Biochemist: The target is a DinB superfamily protein from Bacteroidota: MKKQEIMRLLVENHQTFTTTLNALSDEDFIRRPGTKWTAGQQLDHILKSVVPVAKAFHSPLEVLESKFGLSEKPSRSYPQLVDDYLLVLQKLKDFVLPERFVPHPISAENKSTKLEELNRTISLLNKGLQHFEEETLDTHSIFHPAMGKLSLREILYFTIYHVNHHEKQIQKNLNDHPV

The starting design is a 67-residue minibinder: SVEDEFEELLKTFSPEIAQGFYQLYKALPSVKSDADLREYIEYLGSLSDEDKEAVLAFIEAERQQYQ

This is the structural model for those sequences.
């Protein structure tokens, strides 16, 4: 997948997510569907996922190389990267986190402000990405806490898929647990 | 060994944070080789305590959606 298609899908998939969350009532945004996280907690998670990626694409290449090294392998295809992410999710099924680490939910009052922040962050990411050469996306890397060392192309593939995956999960969780 | 270095790093963390990253190490295929584990050690060592907690919360969010 080339840089221009990546830029288009970043906007499209985050717009789908924003549209879904904007359509939620305040009650549905803050309620906990069974034992799952609220839509507000999922929005917070997406912001925390995308902000560091946007920062990386505004960093000098020398800084990225110094922190994360160069990529020693060819970038995976988009389908392969997605398959590897789904495998990681399966490996984490028994992970246990103490309750104090669970993020605070976003209030319904702050929904619009946080959704605007997400849109600004994606716009910022694309502004930085526009200055990267296609080869640089495969030669430079970033570290991801769940996926390990990823090429810059691979973290962009992750970012494209990840928001779409959570958007579907928000809808599934609310549908499985109606009021 | 690189695994000994990882265990020594975890001893510098609070017990709950150390337990969380030990679970990740045991579960994640991406950190099993010596080279991959050495990069993971450098990554974790660069994080503030606040960032370590944010990483663990990120992993829990991913676990939530698999169920």
């Amino acid at each position: 997948m080339k840089k221009q298609e990546i830029m288009r899908l970043l906007v499209e998939n985050h717009q789908t997510f924003t549209t879904t969350l904007n359509a939620l009532s305040d009650e549905d945004f803050i309620r906990r569907p069974g034992t799952k996280w609220t839509a507000g907690q999922q929005l917070d998670h997406i912001l925390k996922s995308v902000v560091p990626v946007a920062k990386a694409f505004h960093s000098p290449l020398e800084v990225l190389e110094s922190k994360f090294g160069l990529s020693e392998k060819p970038s995976r295809s988009y389908p392969q990267l997605v398959d590897d992410y789904l495998l990681v999710l399966q490996k984490l099924k028994d992970f246990v986190l103490p309750e104090r680490f669970v993020p605070h939910p976003i209030s319904a009052e702050n929904k619009s402000t946080k959704l605007e922040e997400l849109n600004r962050t994606i716009s910022l990411l694309n502004k930085g990405l526009q200055h990267f050469e296609e080869e640089t996306l495969d030669t430079h890397s970033i570290f991801h806490p769940a996926m390990g060392k990823l090429s810059l192309r691979e973290i962009l593939y992750f970012t494209i898929y990840h928001v779409n995956h959570h958007e579907k999960q928000i809808q599934k969780n609310l549908n499985d647990h109606p009021v | 060994s690189v695994e000994d270095e990882f265990e020594e790093l975890l001893k510098t963390f609070s017990p709950e944070i150390a337990q969380g990253f030990y679970q990740l190490y045991k579960a994640l295929p991406s950190v099993k080789s010596d080279a991959d584990l050495r990069e993971y050690i450098e990554y974790l060592g660069s994080l503030s305590d606040e960032d370590k907690e944010a990483v663990l919360a990120f992993i829990e969010a991913e676990r939530q959606q698999y169920q």

Where do they meet?

Structural biologist: Mainly along the binder's fourth helix, which lies against target histidines 45, 162 and 166 and loops bearing Trp37, Phe95 and Pro145. Every structure and outcome here is computed, with no experimental test behind it.

Biochemist: I'll name binder residues to mutate and the target residues they touch, comparing each variant with the parent, the best design so far. Tighter or looser with histidine in place of Arg63 and leucine in place of Gln67? Arg63 contacts Leu92, Lys93 and Phe95; Gln67 grazes Lys36.

Structural biologist: Neither, by prediction, so the parent stays. His63 still hydrogen-bonds to Phe95's backbone and Leu67 bonds to Lys36 through its own backbone, so little seems to change.

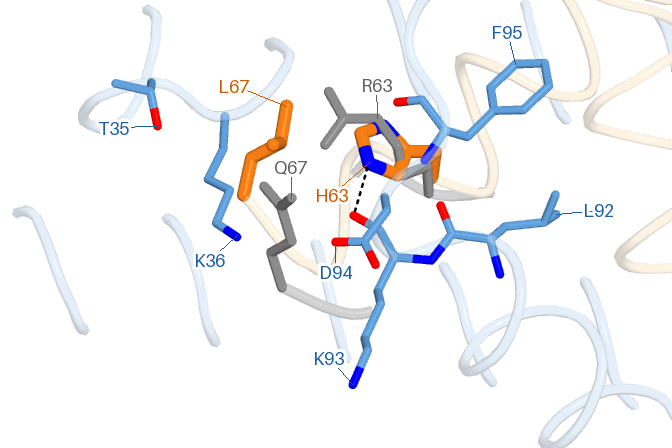
Histidine at 63 and leucine at 67 near target Lys36, Lys93 and Phe95, with old side chains gray, new ones orange and target residues blue. The close-ups each come from a single predicted structure, whose polar contacts are dashed; the text counts only contacts that most of the models share.

Biochemist: Does threonine in place of Glu62, with glutamate in place of Tyr66, do anything? Glu62 hydrogen-bonds to His45, Tyr85 and His162; Tyr66 rests on Leu89 and Gln90.

Structural biologist: Yes, it weakens predicted binding. Of those bonds, the shorter threonine keeps only His45, which probably outweighs Glu66's new bond to His165.

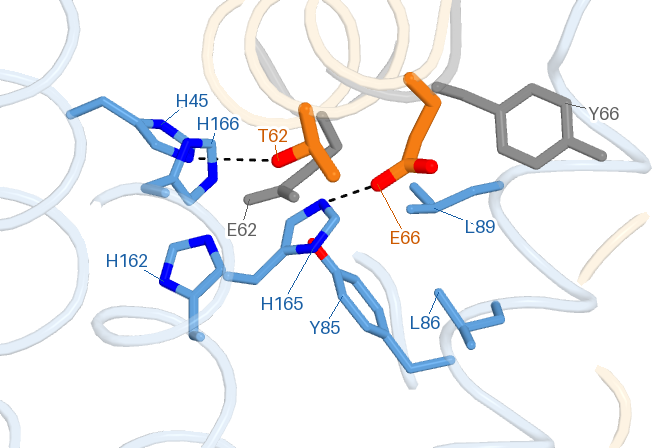
Threonine at 62 and glutamate at 66 near target His45, Tyr85 and His165.

Biochemist: How does binding shift with leucine in place of Glu53 and phenylalanine in place of Ala61? Glu53 salt-bridges Arg100; Ala61 touches Trp37 and His45.

Structural biologist: Upward, in the prediction, making this the parent. Leu53 loses the bridge, but Phe61 additionally reaches Gln41, Gln42, Pro103 and His166. The ring plausibly fills space alanine leaves empty, though neither mutation is tried alone.

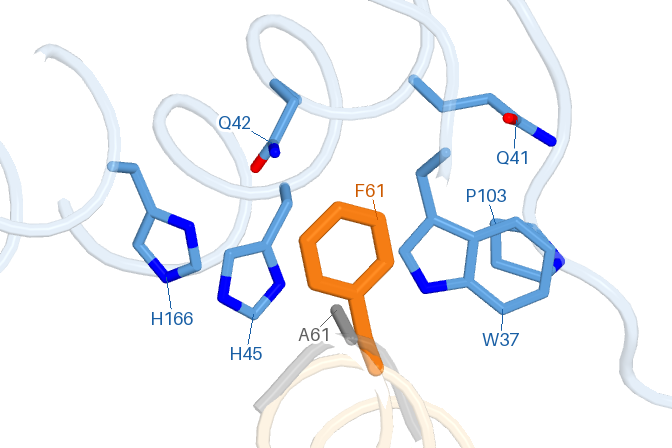
Phenylalanine at 61 among target Trp37, His45, Pro103 and His166.

Biochemist: What would you expect from valine in place of Ile59 and arginine in place of Gln64? Ile59 touches Phe95 and Ala146; Gln64 lies on Trp37 and bonds to Thr35 and Lys36.

Structural biologist: Expect stronger binding; both carry forward. Val59 trades Ala146 for Leu92, and binder Phe61 gains a backbone bond to Trp37. Arg64 sits near the like-charged Arg32, so the contacts don't clearly explain the gain.

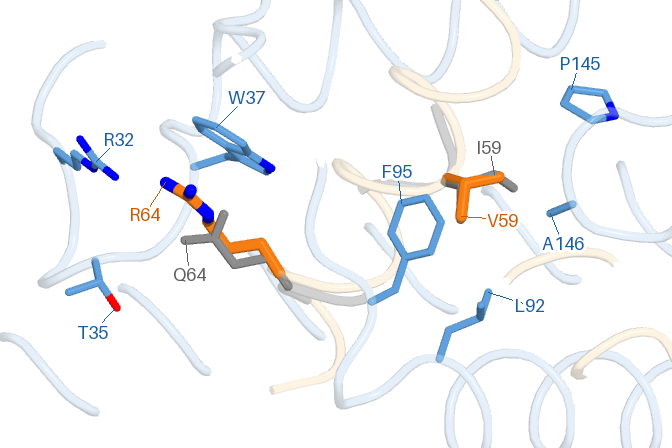
Valine at 59 and arginine at 64 near target Arg32, Trp37 and Phe95.

Biochemist: Predict the consequence of leucine in place of Phe58 and glutamine in place of Glu60. Phe58 contacts His45, Ser49, His144, Pro145 and Ala146; Glu60 touches Leu97.

Structural biologist: Much weaker engagement is predicted. Gln60 adds a bond to Leu97's backbone, but Leu58 retains only His45, suggesting this pocket needs the broad ring.

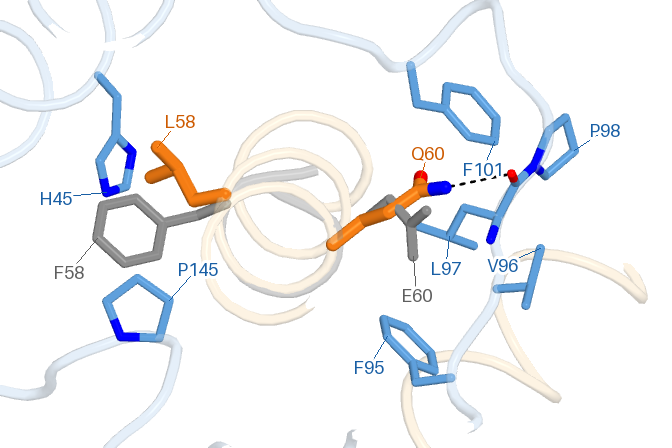
Leucine at 58 and glutamine at 60 near target His45, Leu97 and Pro145.

Biochemist: Worse or better with alanine in place of Leu56, which touches Leu97, and methionine in place of Phe61, with its pocket beside Trp37?

Structural biologist: Far worse, by prediction. Ala56 hardly reaches the target, and Met61 loses Gln42, Pro103 and His166. A flexible chain probably fills that pocket less well than a ring.

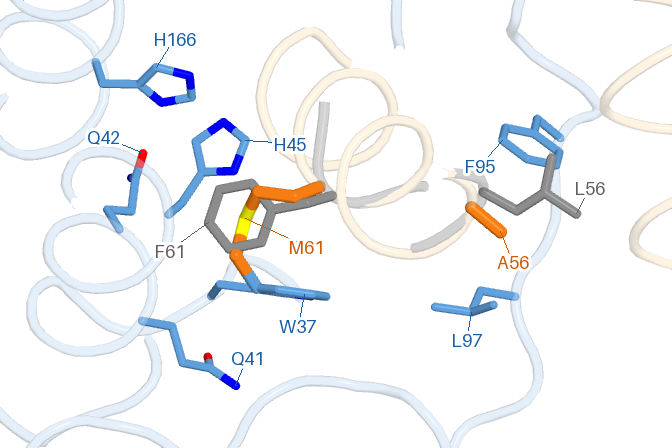
Alanine at 56 and methionine at 61 near target Trp37, His45 and Leu97.

Biochemist: Tighter or looser with alanine in place of Glu60, on Leu97, and asparagine in place of Gln65, which bonds to Gln42, Gln169 and Asn173?

Structural biologist: Neither, as modelled. Ala60 still touches Leu97, and Asn65 preserves those bonds while adding His166. Position 60's charge looks dispensable, pointing to Phe58 in the earlier loss.

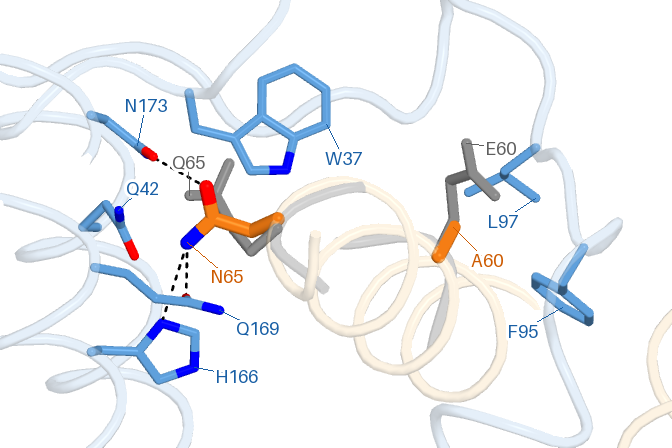
Alanine at 60 and asparagine at 65 near target Gln42, Leu97 and Gln169.

Biochemist: Does valine in place of Leu24, with glutamine in place of Glu62, matter? Leu24 skims Leu92 and Phe95; this parent's Glu62 bonds to Tyr85 and all three histidines.

Structural biologist: Yes, predicted binding weakens sharply, and the binder can't be placed reliably. Glutamine matches glutamate's size, so the histidines may need the carboxylate, though Val24 could also disturb the binder's fold.

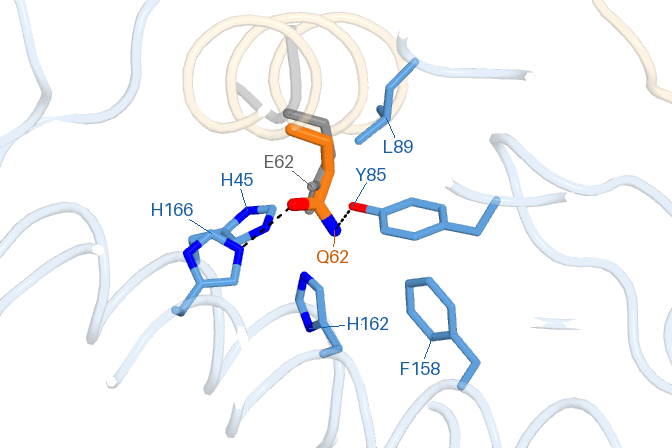
Glutamine at 62 near target His45, Tyr85, His162 and His166.

Biochemist: How does binding shift with tryptophan in place of Pro29, which rests on Asp84 and Val88, and methionine in place of Gln65, with its hydrogen bonds?

Structural biologist: Steeply downward, in the prediction. Trp29 touches Gly148 instead, and Met65 keeps some packing but no hydrogen bonds. Replacing a rigid proline with so much bulk may distort the binder's loop.

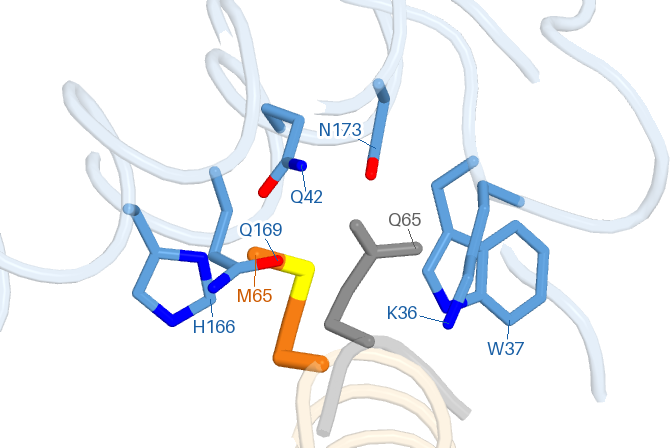
Methionine at 65 near target Gln42, His166 and Gln169.

Biochemist: What would you expect from asparagine in place of Phe58 and tyrosine in place of Glu62? Both old residues contact His45.

Structural biologist: Expect far weaker binding, with no trustworthy arrangement. Asparagine presumably underfills the pocket by Pro145, while tyrosine puts uncharged bulk among the histidines.

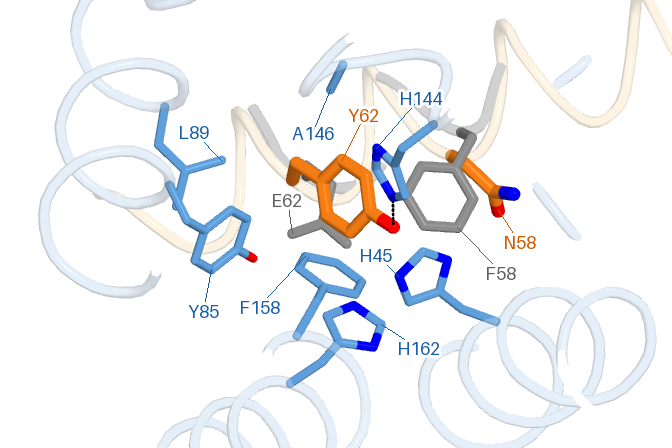
Asparagine at 58 and tyrosine at 62 near target His45, His144 and His162.

Biochemist: Predict the consequence of alanine in place of Leu56, on Leu97, now with tyrosine in place of Gln67, which bonds to Lys36 and Lys93.

Structural biologist: Probably no change in engagement. Ala56 touches Leu97 here, and Tyr67 just brushes Lys36. With Ala56 apparently tolerated, losing Phe61 likely explains that earlier drop.

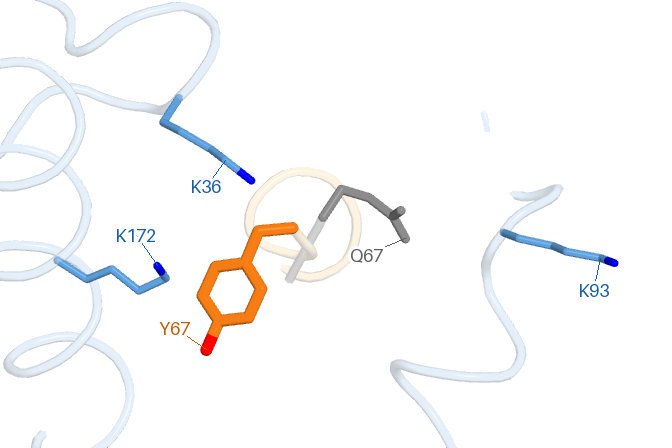
Tyrosine at 67 near target Lys36 and Lys93.

Biochemist: Worse or better with proline in place of Ser14, which has no lasting contact, and alanine in place of Arg63, against Leu92, Lys93 and Phe95?

Structural biologist: Better, the prediction says, and this becomes the parent. Pro14 makes no steady contact and Ala63 keeps only Leu92, so contacts don't explain it. Proline might stiffen its loop, or removing arginine might ease repulsion from Lys93.

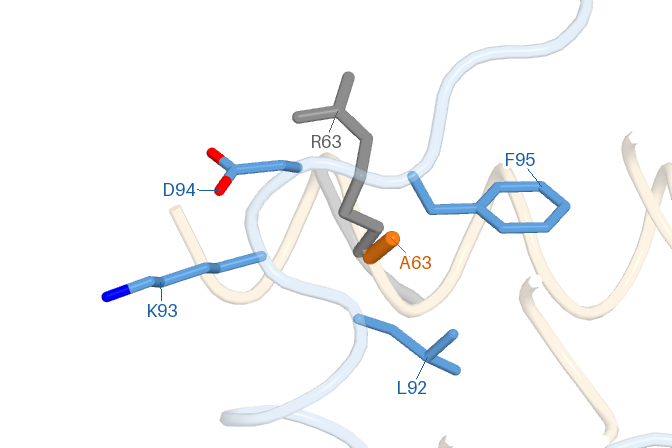
Alanine at 63 beside target Leu92, Lys93 and Phe95.

Biochemist: Tighter or looser with leucine in place of Gln65, now bonded to Gln42, and methionine in place of Tyr66, on Leu89 and Gln90?

Structural biologist: Neither is predicted. Leu65 lies against His166 and Gln169, Met66 against Leu89 and Lys93. Position 65 seems to manage without hydrogen bonds, casting suspicion on Trp29 earlier.

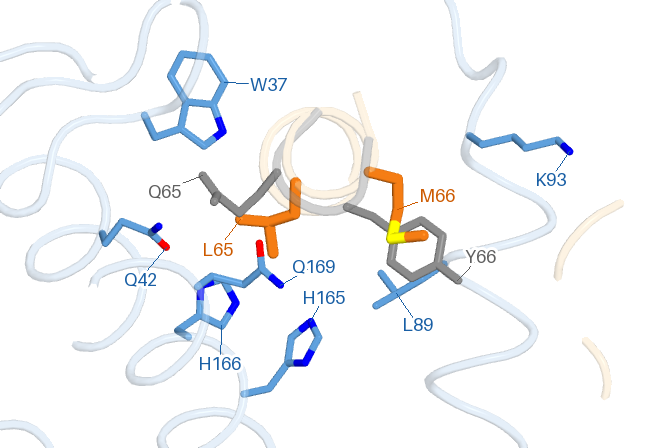
Leucine at 65 and methionine at 66 near target Leu89, His166 and Gln169.

Biochemist: Does leucine in place of Glu62, amid the histidines, with asparagine in place of Arg64, on Trp37 and Thr35, do anything?

Structural biologist: Yes, it greatly weakens predicted binding, leaving the binder's position uncertain. Leucine can't hydrogen-bond to those histidines, the likeliest cause, though Asn64 may contribute.

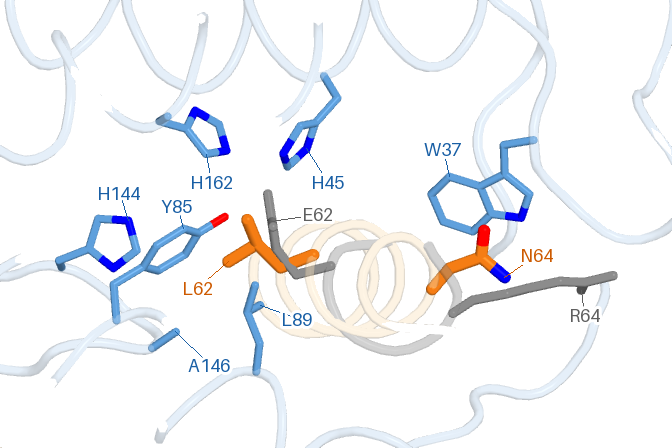
Leucine at 62 and asparagine at 64 near target Trp37, His45 and His162.

Biochemist: How does binding shift with lysine in place of Arg64, again on Trp37, and phenylalanine in place of Tyr66, on Leu89 and Gln90?

Structural biologist: It doesn't, as computed. Both keep that packing, so Tyr66's hydroxyl and Arg64's bond to Thr35 seem unnecessary.

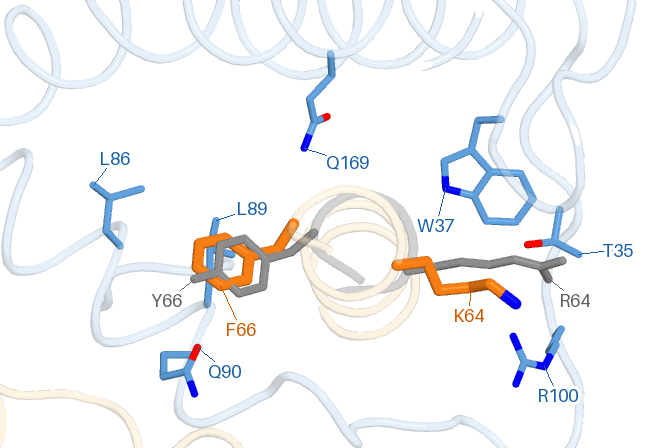
Lysine at 64 and phenylalanine at 66 near target Trp37, Leu89 and Gln90.

Biochemist: What would you expect from phenylalanine in place of Glu62, bonded to Tyr85 and the histidines, and serine in place of Ala63, touching Leu92?

Structural biologist: Expect much weaker binding, with no dependable model of the complex. Position 63 accommodates varied residues, so the lost carboxylate is the likelier culprit.

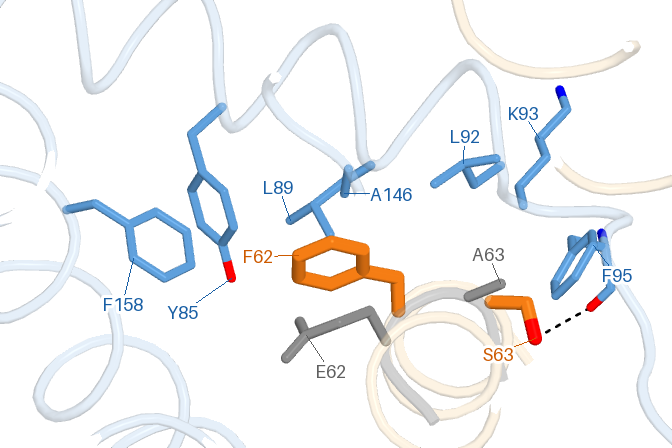
Phenylalanine at 62 and serine at 63 near target Tyr85, Leu89 and Leu92.

Biochemist: Predict the consequence of alanine in place of Gln23, which touches Phe95 and bonds to Val96's backbone, and isoleucine in place of Tyr66, on Leu89 and Gln90.

Structural biologist: Probably unchanged engagement. Ala23 loses the bond but keeps Phe95, and Ile66 still covers Leu89, which may be enough.

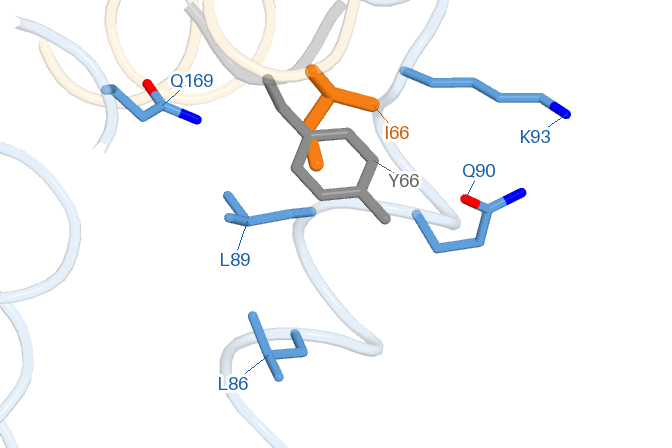
Isoleucine at 66 near target Leu89, Gln90 and Lys93.

Biochemist: Which design comes out best?

Structural biologist: The one carrying Pro14, Leu53, Val59, Phe61, Ala63 and Arg64, predicted to bind far better than the start, with a confidently modelled interface: SVEDEFEELLKTFPPEIAQGFYQLYKALPSVKSDADLREYIEYLGSLSDEDKLAVLAFVEFEARQYQ

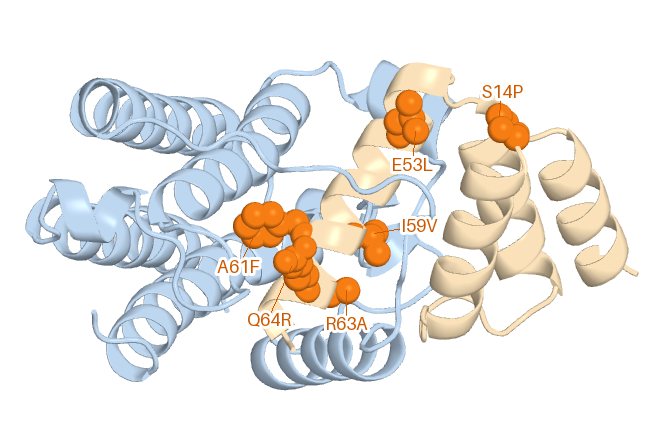
The final complex, target pale blue and binder pale orange, with side chains that differ from the start as orange spheres.

Biochemist: So what does this target want?

Structural biologist: The predictions favor three anchors on the binder's fourth helix: phenylalanine at 58 against the target's His45 and Pro145, phenylalanine at 61 between its Trp37, Pro103 and His166, and glutamate at 62 bonding to its Tyr85 and histidines. Every variant replacing one fares worse, although each includes another mutation.

Binder positions 23, 56, 60 and 63 to 67 look more forgiving, with the tolerated residues at 66 all offering hydrophobic surface to target Leu89. The predictions argue against losing either ring, against anything uncharged at 62, even glutamine, and, less certainly, against swapping the binder's Pro29 for something bulky.